The target is ABC-three component system middle component 1, from Bacillaceae.

Target sequence: MSNFNRVHNRLIQKNFTTLENEEVEREGFSLYVNETISVFLKQIHTELELENIKFYSNQIRLILLEQGKNIYNSYLIICADKEMDYEKFYMIERNNIVLRKYVVRDENDLNRIPFFR

Starting nanobody, numbered sequentially along the chain: EVQLVESGGGLVQAGGSLRLSCAASGFTGIIYFMTWYRQAPGKEREWVAAIIIDGKTAYADSVKGRFTISRDNSKNTVYLQMNSLKPEDTAVYYCNVESEDDGYNYVDYWGQGTQVTVSS

Predicted complex (target, then binder):
């Protein structure tokens, strides 16, 4: 099972619904919402995609501002292959300047996400 | 020392135009996100417009089509061109800059504000 599908299934189990948004999809995200939380989900396949994390975060902030939504109730979940460099993922998750972020490489990584516990 | 200085406010009749400026100085990092907010008496501060480093912009519904945000990276300055002004646009306008300090800290800075008054 892909890590994208692991996160998708857990979001549905926790009563998130998908929300269609043309701008979000154009930027390569899938958007999930419940009453209070927005989750942007992105699958990556290369370490080069990690270098764009600030760009992704700022695009998400613009989308949230136009929707009148609070960035503090929003999350970016990045699905990655488990073979990718662990040190870079740790540094990404520590960077909370723009948006709270989690990297999922396997099932165990789901337990670190607050609204999945 | 980081400083944000807004200018360009004033008194204008409805239908008129103003251009606000916010000059940013003292930053050691890259400024990725610059924003205008406004606050009318007795109301909460509300978002007006934002611009990110690649030039993408976003606007609150109440100003879309009338206001234009832009930036001049050589001067570290953000502008807000306000056209077709309405009395409802009367407020103190604030510039906000969010900067990445060392990759791990979120720091935002606010200017002192500039008054915009639109008479009917």
């Amino acid at each position: 099972m892909s890590n994208f599908n692991r996160v998708h299934n857990r979001l549905i189990q926790k009563n998130f619904t998908t929300l269609e948004n043309e701008e979000v999809e154009r930027e390569g995200f899938s958007l999930y919402v419940n009453e209070t939380i927005s989750v942007f989900l992105k699958q990556i396949h290369t370490e080069l995609e990690l270098e764009n994390i600030k760009f992704y975060s700022n695009q998400i902030r613009l989308i949230l501002l136009e929707q009148g939504k609070n960035i503090y109730n929003s999350y970016l979940i990045i699905c990655a292959d488990k073979e990718m460099d662990y040190e870079k993922f740790y540094m990404i998750e520590r960077n909370n300047i723009v948006l709270r972020k989690y990297v999922v490489r396997d099932e165990n990584d789901l337990n670190r996400i607050p609204f999945f516990r | 020392e980081v400083q944000l200085v807004e200018s360009g406010g004033g008194l204008v009749q409805a239908g008129g135009s103003l251009r606000l400026s916010c000059a940013a100085s003292g930053f050691t990092g890259i400024i990725y996100f610059m924003t205008w907010y406004r606050q009318a008496p007795g109301k909460e501060r509300e978002w007006v417009a934002a611009i990110i480093i690649d030039g993408k912009t976003a606007y609150a519904d109440s100003v879309k089509g009338r206001f234009t945000i832009s930036r001049d990276n050589s001067k570290n300055t953000v502008y807000l061109q306000m056209n077709s002004l309405k009395p409802e646009d009367t407020a103190v306008y604030y510039c906000n800059v969010e900067s990445e300090d060392d990759g791990y800290n979120y720091v935002d800075y606010w200017g002192q504000g500039t008054q915009v008054t639109v008479s009917s």

None of these binders has been made or assayed, and all structures and binding effects are computed.

## Candidate 1: S99→N and G103→N

Together, the CDR3 changes S99→N and G103→N are predicted to strengthen binding. Neither position has a lasting target contact before or after, so the effect may come through loop shape. Binder E98 gains a backbone hydrogen bond with target R61, and binder E100 trades its salt bridge with target K54 for a hydrogen bond to target N95. Both changes enter the working design, though their separate contributions are unknown.

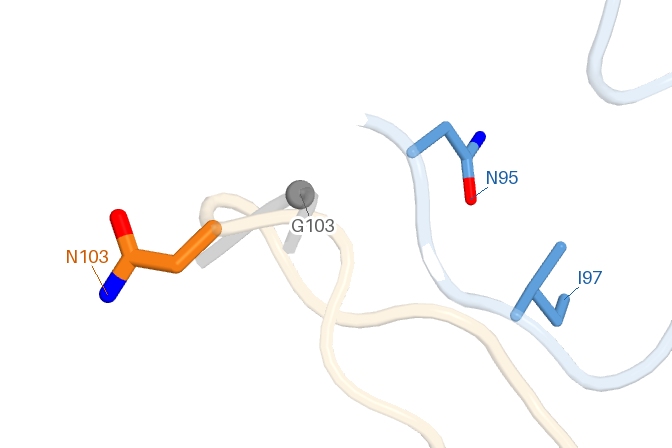
G103→N near target N95 and I97, with the old side chain gray, the new one orange and target residues blue. Dashes in these pictures mark polar contacts in a single prediction; some don't hold up in repeat predictions, and the text doesn't count them.

## Candidate 2: F33→Y and A58→L

Combining F33→Y in CDR1 with A58→L in CDR2 is expected to reduce affinity sharply. In the working design, F33 lies against the helical target residues N58, R61, L62 and L65, and A58 against target L62 and E66. The candidate cannot be placed reliably, perhaps because one or both larger side chains crowd this surface.

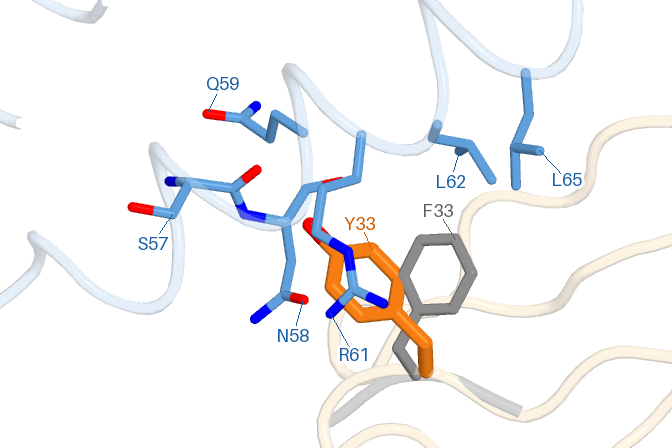
F33→Y overlaid on the earlier pose, beside target N58, R61, L62 and L65.

## Candidate 3: E100→D

E100→D in CDR3 leaves predicted binding essentially unchanged. The shorter acid stays against target K54 and forms a salt bridge with it. This may offset the loss of its hydrogen bond to target N95 and of the backbone bond between binder E98 and target R61. The working design keeps E100.

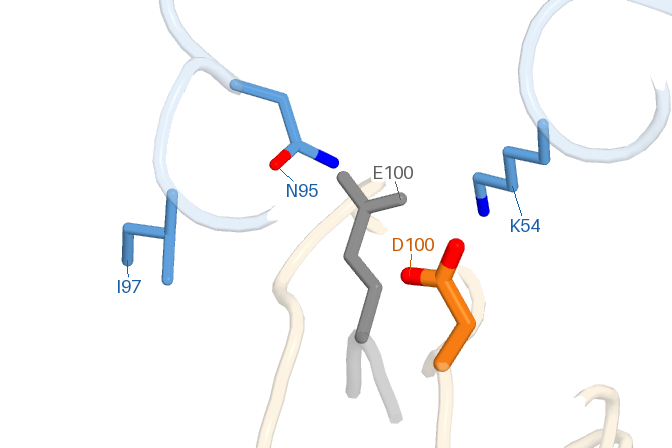
E100→D with target K54, N95 and I97.

## Candidate 4: D54→N

The calculation is indifferent to D54→N in CDR2. Aspartate rests against target F55, whereas the neutral amide finds no consistent partner, and binder E98 loses its backbone hydrogen bond with target R61. Neither contact appears decisive here, and D54 stays.

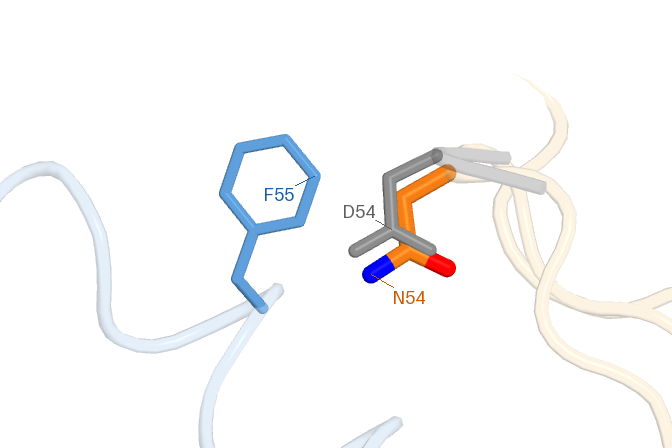
D54→N beside target F55.

## Candidate 5: E98→D

E98→D in CDR3 is predicted to stabilize the complex greatly. Aspartate preserves both the salt bridge and the backbone hydrogen bond with target R61, while binder Y32 now reaches target N58 and binder Y104 reaches target M91. Holding the same charge on a shorter side chain may draw the loops closer to the target. D98 joins the working design.

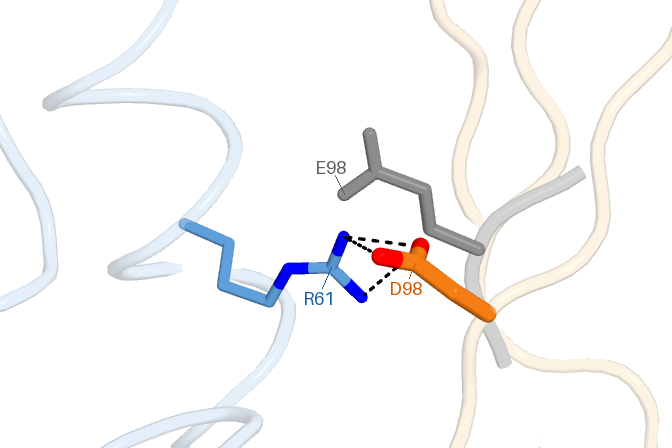
E98→D beside target R61.

## Candidate 6: D101→E

With D101→E in CDR3, the nanobody is expected to be a weaker binder. The backbone hydrogen bond to target K54 gives way to a glancing contact, and binder D102 loses its salt bridge to that lysine. Binder Y32 also leaves target N58, and binder D98 loses its backbone bond with target R61. Since charge is conserved, the extra length probably disturbs the loop.

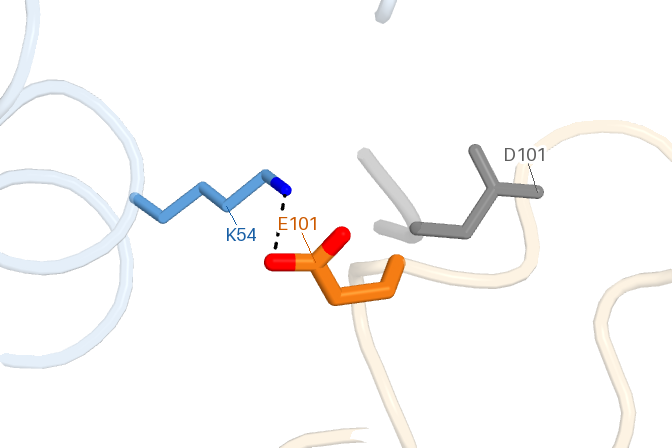
D101→E beside target K54.

## Candidate 7: F33→D and D54→N

F33→D in CDR1, paired with D54→N in CDR2, is strongly disfavored by the calculation. No dependable binding arrangement emerges. Because D54→N alone is neutral in an earlier background, the likelier cause is F33→D, which removes a ring and puts a charge beside the nonpolar target residues L62 and L65.

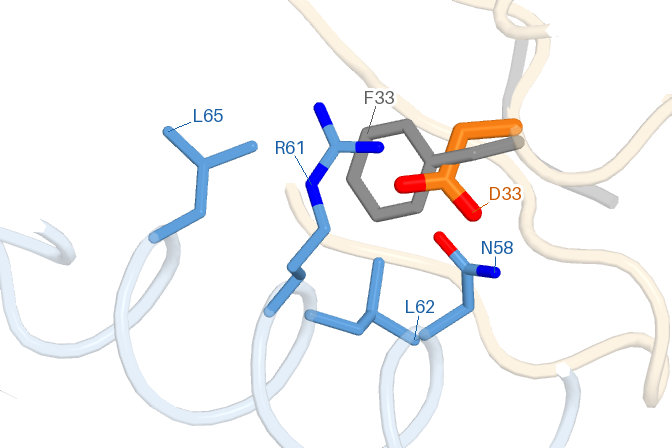
F33→D overlaid on the earlier pose, with target N58, R61, L62 and L65.

## Candidate 8: Y59→F and D101→G

Y59→F in CDR2 and D101→G in CDR3 are jointly predicted to weaken binding. Either ring at binder position 59 only grazes target E66, but glycine lacks the backbone hydrogen bond that D101 makes with target K54. Also lost are binder E100's salt bridge to target K101, binder Y32's contact with target N58 and binder D98's backbone bond with target R61. A more flexible CDR3 is a plausible cause, although the glycine is not tested alone.

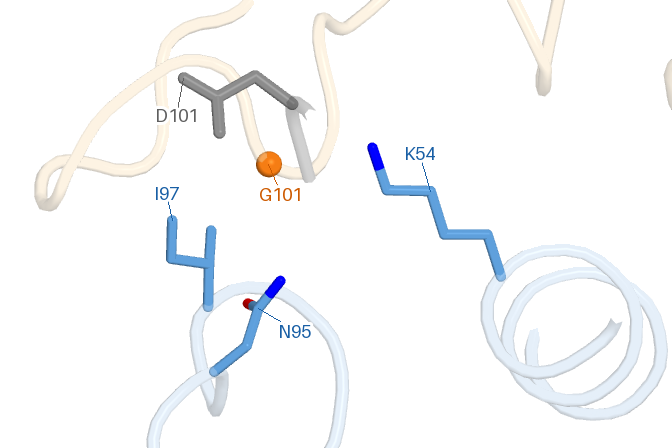
D101→G with target K54, N95 and I97.

## Candidate 9: Y106→S

Reduced affinity is expected from Y106→S in CDR3. Tyrosine covers I97 and V98 in a target loop, whereas serine reaches only I97, and binder D102 loses its salt bridge with target K54. This nonpolar patch seems to suit a broad ring better than a small polar group.

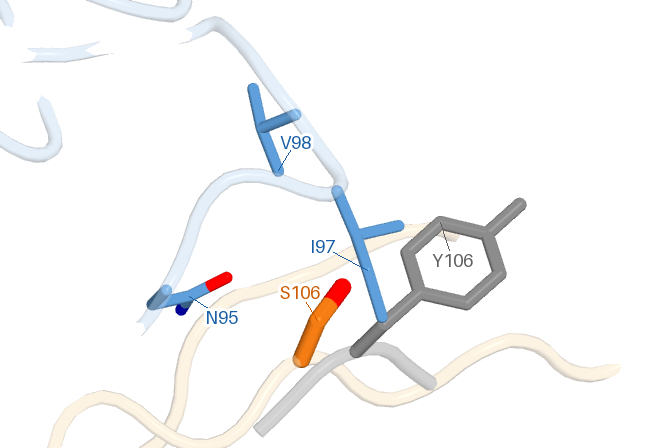
Y106→S near target N95, I97 and V98.

## Candidate 10: D101→G and N105→S

The calculation disfavors the CDR3 pair D101→G and N105→S. The first removes a backbone hydrogen bond to target K54 and the second a hydrogen bond to target R94, leaving only marginal contacts. Binder Y104 also parts from target K54, and binder D98 loses its backbone bond with target R61. Either change could be responsible.

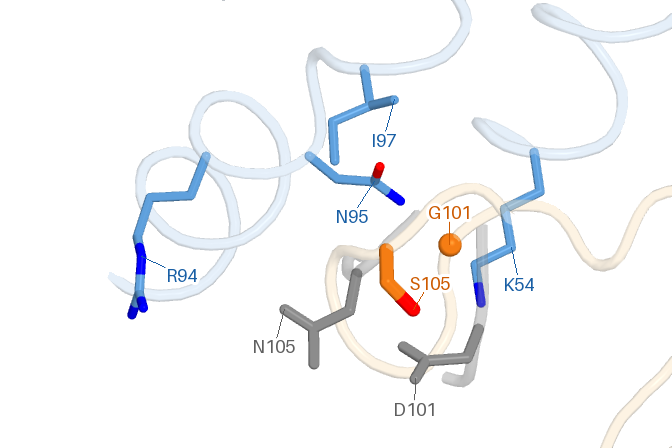
D101→G and N105→S with target K54, R94, N95 and I97.

## Candidate 11: Y104→K

Y104→K in CDR3 is predicted to destabilize the complex severely. Tyrosine nestles among target K54, M91, I92 and K101 and makes a backbone hydrogen bond with target N95. Lysine merely brushes target I97, perhaps because it lacks the ring and is repelled by the target's lysines. Binder I52 gains contact with target F55, but binder Y32, D98 and E100 all lose interactions.

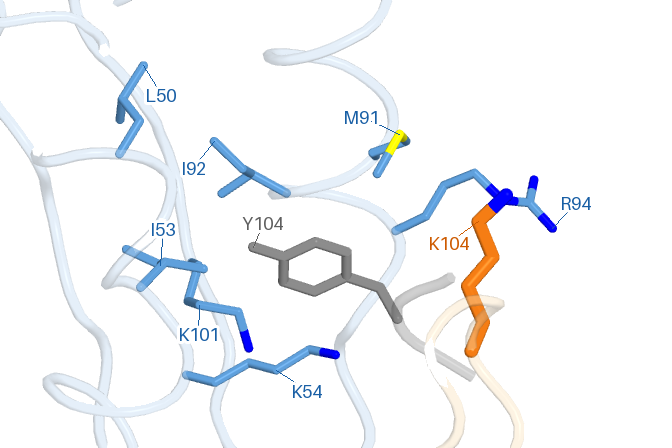
Y104→K among target residues including K54, M91, I92 and K101.

## Candidate 12: Y32→H

Weaker binding is predicted for Y32→H in CDR1. Tyrosine spans K54, F55 and N58 along the target helix, while histidine retains only K54. With no other contacts lost, the smaller ring's reduced coverage is the simplest explanation.

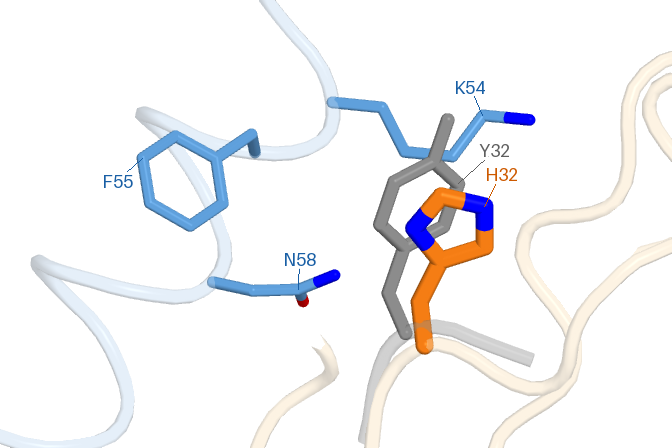
Y32→H beside target K54, F55 and N58.

## Candidate 13: E100→Y

The CDR3 change E100→Y is expected to reduce affinity. Tyrosine keeps contact with target V98 and adds target K54 and N95, but cannot form the salt bridge to target K101. Binder D98 and D101 lose their backbone hydrogen bonds, and binder Y32 leaves target N58. The added surface apparently does not repay these losses.

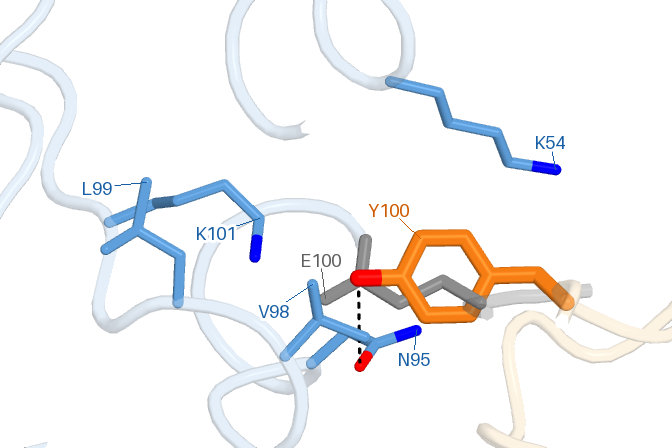
E100→Y with target K54, N95, V98 and K101.

## Candidate 14: A58→Y

A nanobody carrying A58→Y in CDR2 is expected to be a much weaker binder. Alanine fits against target L62 and E66, and with tyrosine the complex cannot be modelled with confidence. The site probably lacks room for a large side chain, which would also fit the result for the pair containing A58→L.

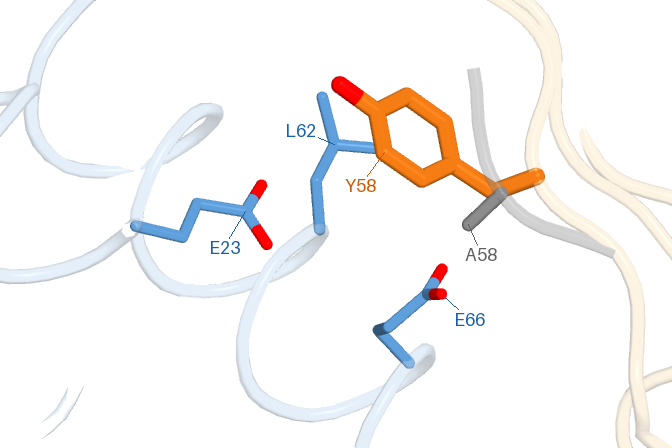
A58→Y near target E23, L62 and E66.

## Candidate 15: F33→N and Y106→R

F33→N in CDR1 plus Y106→R in CDR3 is predicted to weaken binding drastically. Polar side chains replace the rings that cover target L62 and L65 on the helix and target I97 and V98 in the loop. Lost nonpolar contact is a reasonable inference, but the candidate's placement is uncertain and neither change is isolated.

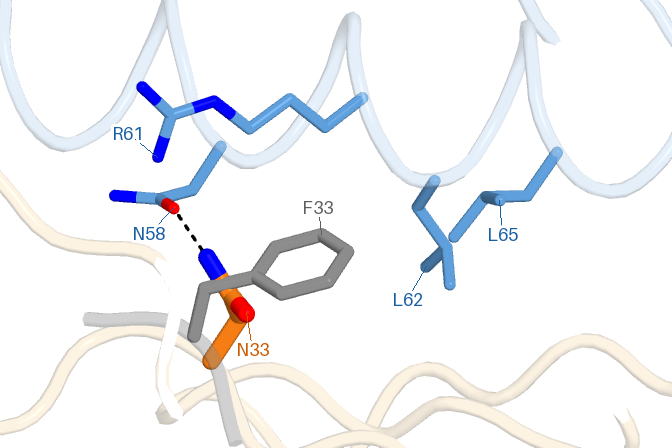
F33→N with target N58, R61, L62 and L65.

## Candidate 16: Y104→R

Y104→R in CDR3 is disfavored by the calculation. Of tyrosine's partners, arginine keeps only target M91, and binder E100 shifts from target V98 and K101 to a salt bridge with target K54. The remaining methionine contact may explain why arginine costs less than lysine, but neither cation substitutes for the ring.

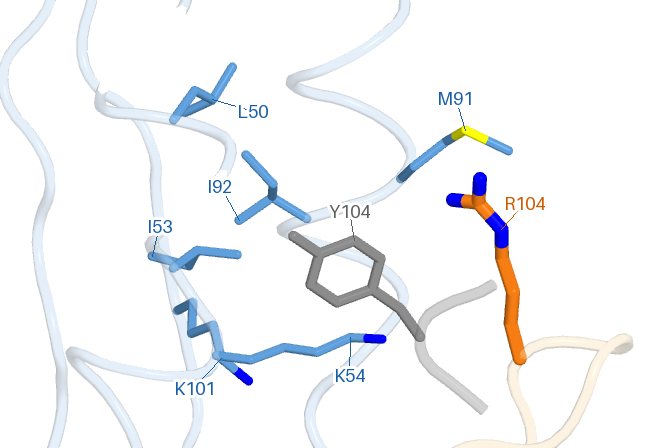
Y104→R among target residues including K54, M91, I92 and K101.

## Candidate 17: I53→S

The CDR2 change I53→S is expected to enhance affinity. Isoleucine leans on target F55, whereas serine hardly reaches it, and nothing is gained elsewhere. The contacts therefore do not explain the result. S53 is carried into the working design.

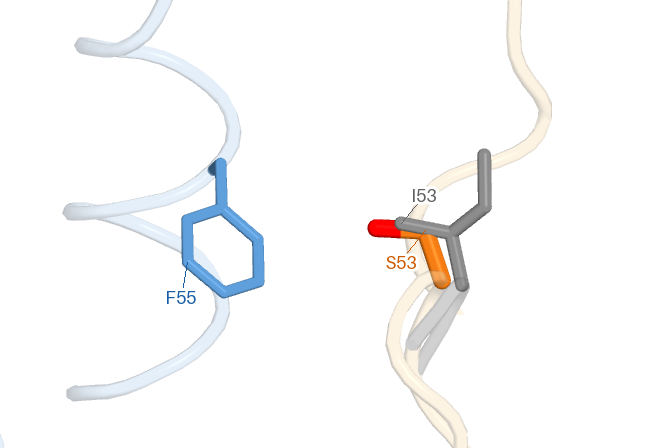
I53→S beside target F55.

## Candidate 18: F33→Y and E100→D

A large destabilization is predicted for F33→Y in CDR1 with E100→D in CDR3. The candidate has no reliable bound position. The added hydroxyl may fit poorly near target L62 and L65, or the shorter acid may fail to reach target K101, and the pair cannot distinguish these possibilities.

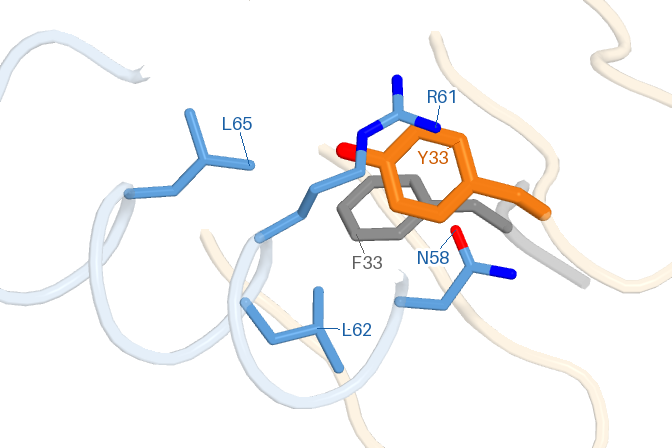
F33→Y with target N58, R61, L62 and L65.

## Candidate 19: E100→D

Made alone in the current working design, E100→D is predicted to weaken binding greatly. Aspartate stays against target K54 and hydrogen-bonds to target N95, but gives up target V98 and the salt bridge to target K101. Binder Y32 loses target F55 and N58, and binder D98 its backbone bond with target R61. The same change is neutral in candidate 3, probably because glutamate there has no bridge to K101 to lose.

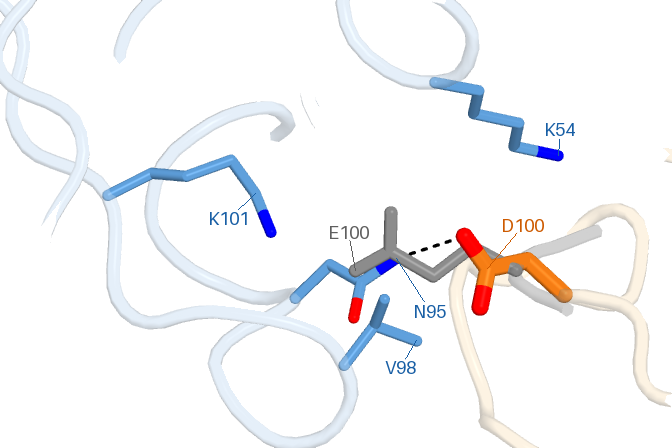
E100→D with target K54, N95, V98 and K101.

## The resulting design

The best design overall carries I53→S, E98→D, S99→N and G103→N. It is expected to be a much stronger binder than the starting nanobody, and its interface is modelled with moderate confidence.

Final sequence: EVQLVESGGGLVQAGGSLRLSCAASGFTGIIYFMTWYRQAPGKEREWVAAIISDGKTAYADSVKGRFTISRDNSKNTVYLQMNSLKPEDTAVYYCNVDNEDDNYNYVDYWGQGTQVTVSS

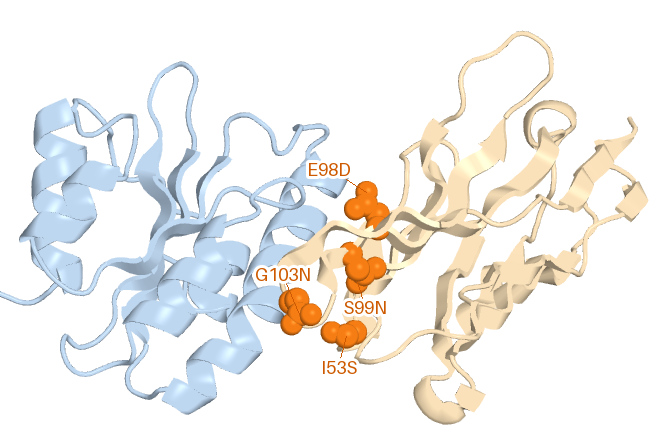
The final complex, with the target pale blue, the binder pale orange and side chains that differ from the start as orange spheres.

## What the predictions favor

Along the target's helical face, the predictions favor aromatic rings in CDR1: binder Y32 across target K54, F55 and N58, and binder F33 against target N58, R61, L62 and L65. Every candidate that replaces F33 is strongly disfavored, although each also carries a second change. Binder position 58 suits a small residue, position 98 a short acid facing target R61, and position 53 serine over isoleucine. Binder W47 and I52 add packing, and binder K56 and K64 pair with target E27 and E66, but these positions are not varied.

Toward the target stretch from M91 to K101, the calculation prefers tyrosines at binder positions 104 and 106, aspartate at 101 and, once it can reach target K101, glutamate at 100. The binder changes to avoid are bulk at 58, positive charge at 104, and smaller or more polar replacements for the interface rings. Even swaps between aspartate and glutamate need care, because their predicted effect depends on both the position and the surrounding design.